Tuning an antibody Fv against a ribonuclease P protein

The target is the ribonuclease P protein component from Microbacteriaceae: MLARRNRVTSGADYRIIVRRGRRTTTGTAVVSALAGPDDAPTRFGFIISKKVGNAVTRNLVRRRLKAVSAGLLHSVPPGTSIVIRVLPGMERTAWDTLQEEMASAVTRAVRTI

The starting Fv, numbered sequentially along each chain: VH: QVQLQESGPGLVKPSETLSLTCTVSGFSVTDYAWHWVRQAPGKGLEWLGVIYDDGQTKYNTPFTSRLTISVDTSKNQFSLKLSSVTAADTAVYYCARNKKGAFDHWGQGTLVTVSS VL: EIVLTQSPDFQSVTPKEKVTITCRASQSVRSYFHWYQQKPDQSPKLLIKHASTLASGIPSRFSGSGSGTDFTLTINSLEAEDAATYYCQQLDDLPFTFGQGTKLEIK

A model of the two together, with the target as the first chain:
């Protein structure tokens, strides 16, 4: 479960992280990562377009990404802000594959920020 | 011990291309992102651009048409080319390491003069 | 483009005094903000990262505070070696920008 302090909550933050952040892609997501102060919590945000599916499908994808992100908190530098933009296809991705691909993409995105 | 060293010609003619190299010691150039910053004589600092380990670049807006930053992993170097230079491009040029967004190591700087 | 305005541009100071330098951003940069010191004929040196975190090897007489648009660098009990030009920097949004600098000289 991803705590509220670990969530990107403002539209302005989403835009800056996407625009400025280091970008890494998978077949089903674009991951943007931006460094921040060590004493701030690491934060995850999610952009899930209507092309991914109906509201039920988008909510399932969001819940899966929150779970994956909660598991990544200890493995990324503190203060990091990460936005995961979902592309069509993630809704059909097996759970184990989703975890592995997101862990790899997030790790690559934060490597040199 | 980490060391960054700028190198290149100190004098460049107007309209030509300014070309500099930063040699990295103590780390692989692929372990960090790298910046170029310049400082005109008696003036402040101006950020030019950054290159990431995968070759992505981001440039300061006035330079997008003239600036190329590149990396050479075999020589552990990254480089700057600035085309169509004028006297306004006369400056000390610094390379700098990105660590979590802060520029925590800087080269010694090299003065490039643009003059006929 | 985010403009950083430092105050003062120049200050002549007595050793052992407290010095305060301010930097105001034209829009919020949150804490994506750093301070650098540049002594004459030297490269810039990182002093304070992320508004308030002291960089490695920097004496504890230096401190930083602020968030959003208003930031302060403080030197408690100035030393002669602190004569330098000080620059603020933001990395909240592209292009990354520096303040115009504040020059400190020792009386």

Every structure and binding outcome here is computed, not measured.

The first design carries light F96S, and its predicted grip on the target loosens. Light F96, in CDR-L3, only grazes target R20. The serine variant cannot be placed on the target reliably, so the contacts offer no explanation, though the ring may help support the loop. The starting Fv remains the working design.

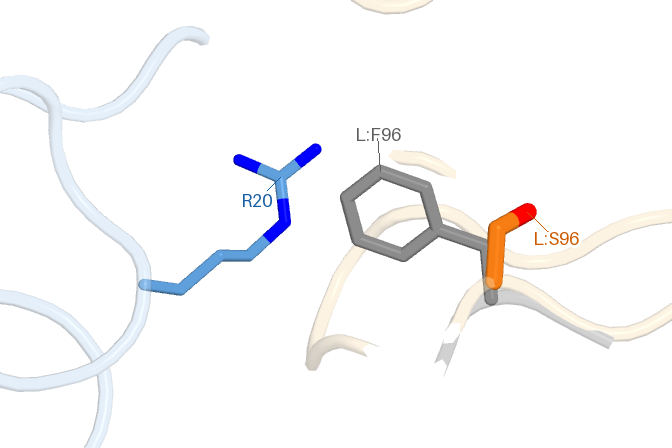
Light F96S, overlaid on the earlier design's pose, with the old side chain in gray, the new one in orange and target R20 in blue. Here and below, any dashes link polar atoms that lie close in one sampled model; a bond that most other predictions lack is treated as absent in the text.

Heavy Y32G + light L94F is predicted to make the antibody a far more potent binder. In CDR-H1, a tyrosine that brushes target T112 gives way to a glycine whose backbone hydrogen bonds to that of target R111. In CDR-L3, phenylalanine takes over from leucine against target R20. Elsewhere, heavy K99 gains a hydrogen bond to the target R111 backbone and light R30 meets target I16, while heavy D53 releases target T112 and heavy N98 releases target I113. Glycine may let the backbones approach, and a ring suits arginine's flat charged group, but neither mutation can be credited alone. Both enter the working design.

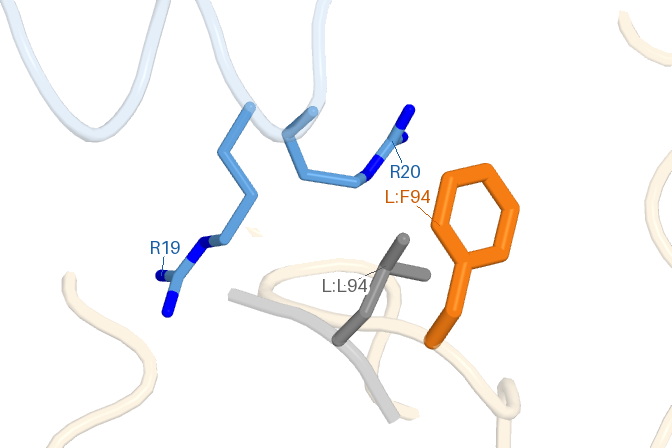
Light L94F beside target R19 and R20.

Next is heavy D54P, and the prediction is sharply reduced binding. Heavy D54, in CDR-H2, forms a salt bridge with target R22, whereas the proline variant has no dependable bound structure. Proline removes the charge and restricts the backbone, and either could be responsible. The aspartate stays.

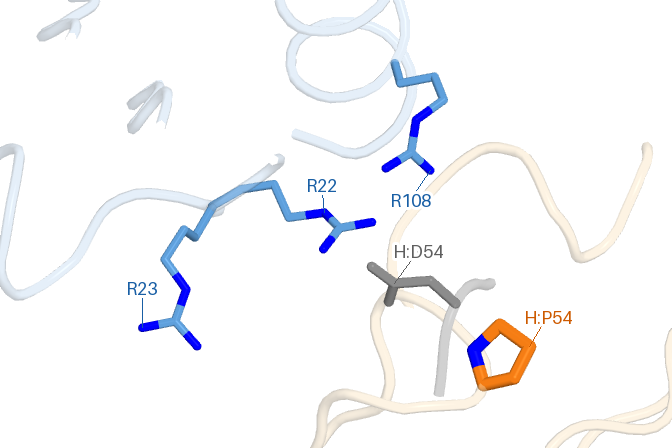
Heavy D54P, overlaid on the earlier design's pose, with target R22, R23 and R108.

With heavy K100L, the modelled grip tightens. In the working design, this CDR-H3 lysine holds target I113 through a hydrogen bond between backbones. Leucine keeps that bond and also rests against target P77 and I113. These nonpolar neighbours probably suit a hydrophobic side chain better than a charged one. The mutation is carried forward.

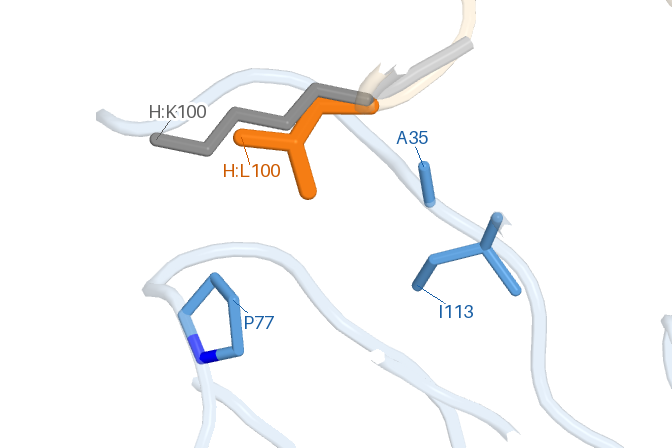
Heavy K100L with target A35, P77 and I113.

Light D92L is expected to render the antibody much more potent at binding. The CDR-L3 aspartate lies near target R19 and R20 but hardly engages them, while leucine settles against target I16 on the same helix. The likely gain comes from covering a hydrophobic side chain in place of holding a poorly paired charge at the interface. Light L92 joins the working design.

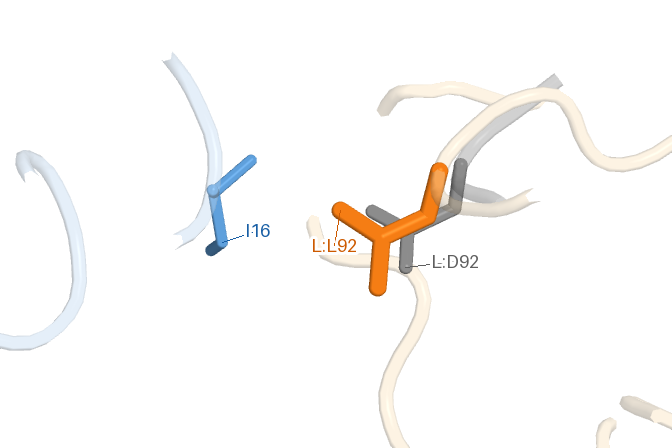
Light D92L beside target I16.

For heavy D54E + light F96D, the predicted call is a large drop in binding. Glutamate preserves the salt bridge to target R22, and light D96 forms one with target R20, against which the phenylalanine now packs in the working design. Heavy Q56 loses its hydrogen bond to the backbone of target R23. A cost for removing the ring would fit light F96S, but the longer glutamate may also disturb CDR-H2, and the effects cannot be separated. Neither mutation is kept.

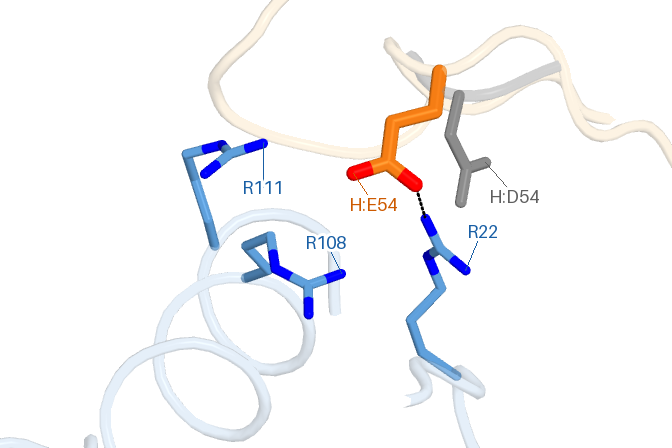
Heavy D54E with target R22, R108 and R111.

The computed grip of the light L91I design neither tightens nor loosens. This CDR-L3 position hydrogen bonds to target R20 through its backbone, which presumably explains why either side chain serves. Heavy L100 picks up contact with target A35 to no evident benefit. The working design keeps light L91.

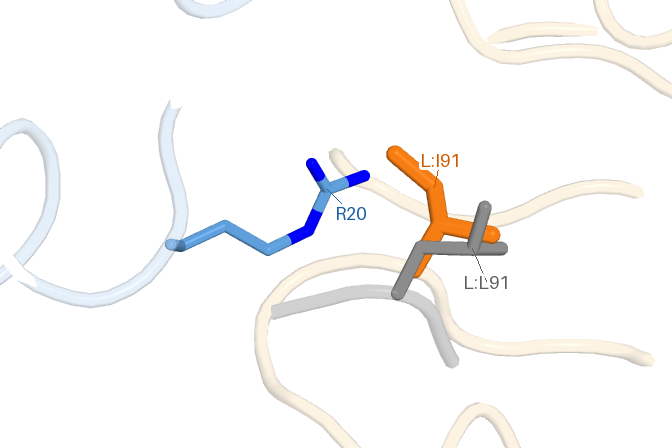
Light L91I beside target R20.

Light R30M is predicted to leave the antibody a less potent binder. The CDR-L1 arginine makes a salt bridge with target D13, whereas methionine merely skims target I16. Light D93 also stops packing against target R19. Loss of the charge pair is the simplest reading, and the mutation is dropped.

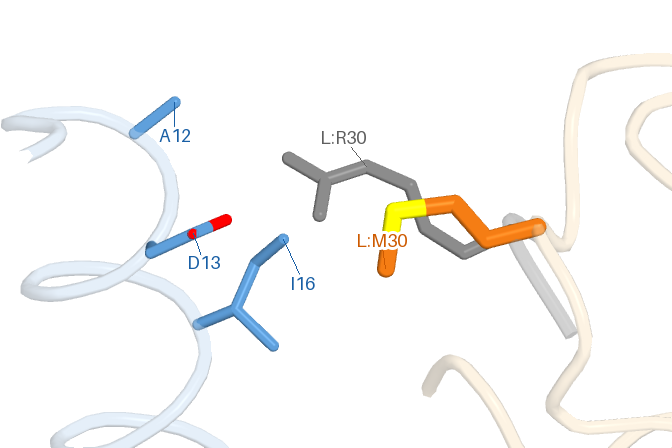
Light R30M with target A12, D13 and I16.

Light R30F comes next, with a prediction of reduced binding. Phenylalanine does lie against target I16, but it too gives up the salt bridge to target D13. Together, the two replacements suggest that pairing with this acid is worth more here than added hydrophobic contact. Light R30 stays.

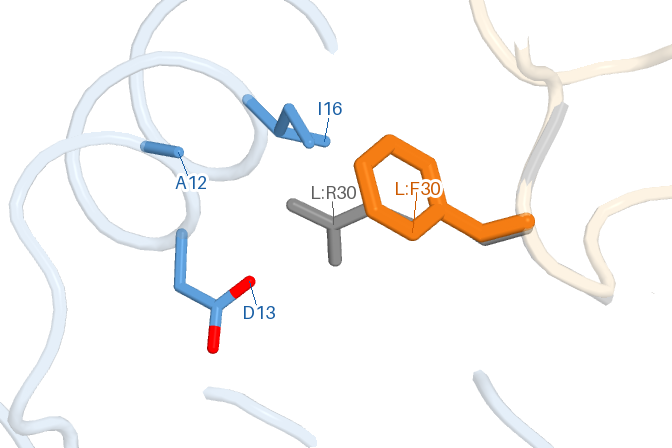
Light R30F with target A12, D13 and I16.

With light S31L, the modelled hold on the target is about the same. The CDR-L1 serine scarcely reaches target P37, and leucine fills out that contact. The extra packing may be too peripheral to matter, so a new contact need not mean a better design. The serine is retained.

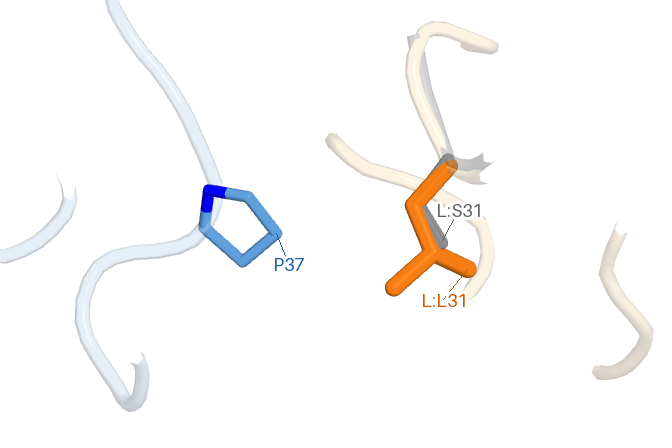
Light S31L beside target P37.

Heavy G101L is expected to make binding less potent. The backbone hydrogen bond from this CDR-H3 position to target I113 survives, and both heavy L101 and L100 now touch target A35. Heavy N98 also bonds to the target I113 backbone, and light R30 leans on target I16. These gains do not explain the decline, although the loop may need glycine's small size or flexibility. The working design keeps heavy G101.

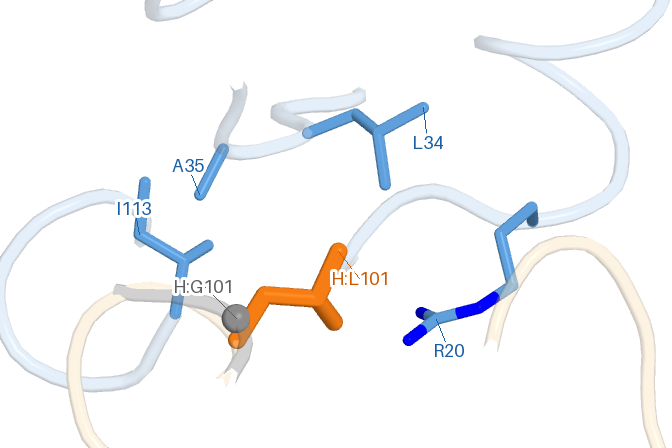
Heavy G101L with target R20, L34, A35 and I113.

For heavy T30S, the predicted call is essentially no change in binding. Threonine and serine at this CDR-H1 position both make only glancing contact with target R111 and T112, so the extra methyl group appears to contribute little. The threonine stays.

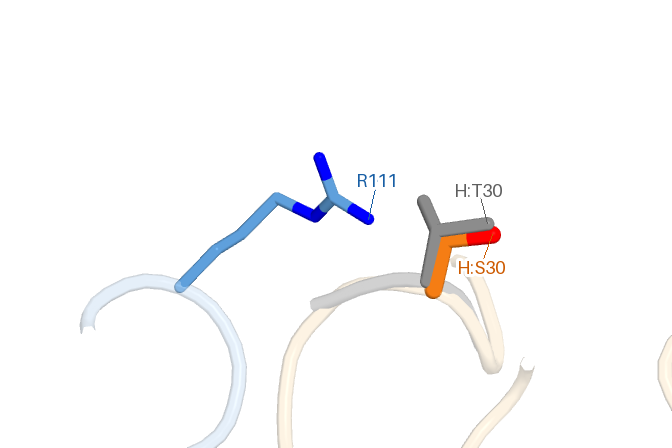
Heavy T30S beside target R111.

The predicted grip of the heavy D31K design loosens. Both CDR-H1 side chains lie against target R111, but with lysine the neighbouring heavy G32 loses its backbone hydrogen bond to that residue. A positive charge beside the arginine plausibly pushes the loop out of position. The mutation is set aside.

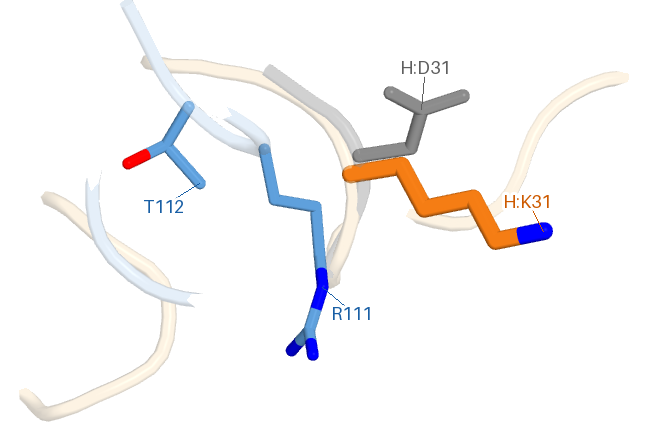
Heavy D31K with target R111 and T112.

Heavy G32D is computed to make the antibody far less potent at binding. Aspartate only brushes target T112, and the hydrogen bonds from heavy positions 32 and 99 to the target R111 backbone disappear. Heavy N98 regains its bond to target I113. This resembles the arrangement with the original tyrosine, suggesting that a side chain here obstructs the close approach of the backbones. The glycine is kept.

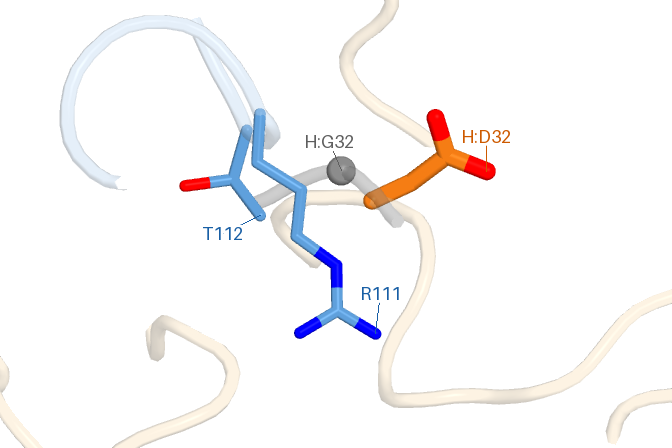
Heavy G32D with target R111 and T112.

Turning to heavy G32N + heavy Y52F, the prediction is reduced binding. Asparagine makes slight contact with target T112, and the bonds from heavy positions 32 and 99 to the target R111 backbone are again lost. In CDR-H2, phenylalanine sits against target R22 as tyrosine does. Heavy D31 gains a salt bridge to target R111, and heavy D53 regains packing and a hydrogen bond with target T112. Losing glycine is the likelier cause, given heavy G32D, but heavy Y52F is not tested alone. Neither is adopted.

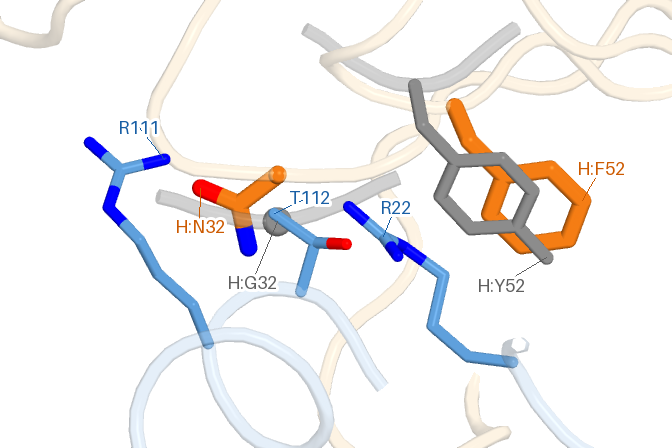
Heavy G32N + heavy Y52F with target R22, R111 and T112.

The best design overall is heavy Y32G + heavy K100L + light D92L + light L94F. It is predicted to bind far better than the starting Fv, and its interface is modelled with confidence.

Its sequence is: VH: QVQLQESGPGLVKPSETLSLTCTVSGFSVTDGAWHWVRQAPGKGLEWLGVIYDDGQTKYNTPFTSRLTISVDTSKNQFSLKLSSVTAADTAVYYCARNKLGAFDHWGQGTLVTVSS VL: EIVLTQSPDFQSVTPKEKVTITCRASQSVRSYFHWYQQKPDQSPKLLIKHASTLASGIPSRFSGSGSGTDFTLTINSLEAEDAATYYCQQLLDFPFTFGQGTKLEIK

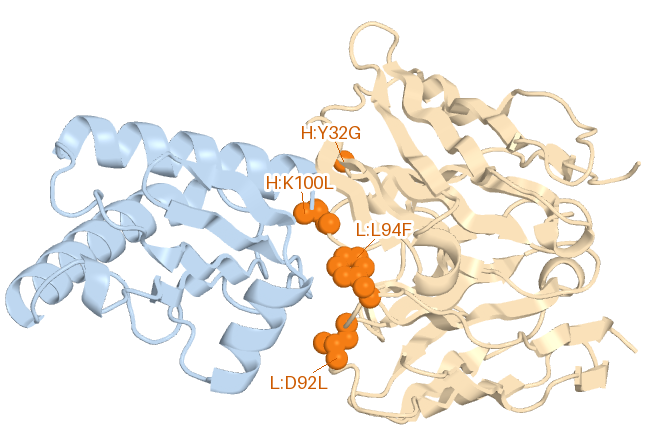
The whole final complex, with the target in pale blue, the antibody in pale orange and the side chains that differ from the start as orange spheres.

Against this target, the predictions favor a heavy chain that holds the C-terminal backbone closely. Heavy G32 and K99 hydrogen bond to target R111, and heavy L100 and G101 to target I113. Glycine is preferred at heavy 32 and 101 over every alternative tried. Nonpolar patches favor leucine, at heavy 100 against target P77 and I113, and at light 92 against target I16.

The target's arginines are met by acids and aromatic rings together: heavy Y52, D53 and D54 at target R22, light D93 at target R19, and light F94 and F96 at target R20. Target D13 favors a positive partner, arginine at light 30. Conservative changes at heavy 30 and light 91, and leucine at light 31, make little predicted difference. The predictions argue against proline at heavy 54, lysine at heavy 31, hydrophobic replacements at light 30 and removing the ring at light 96.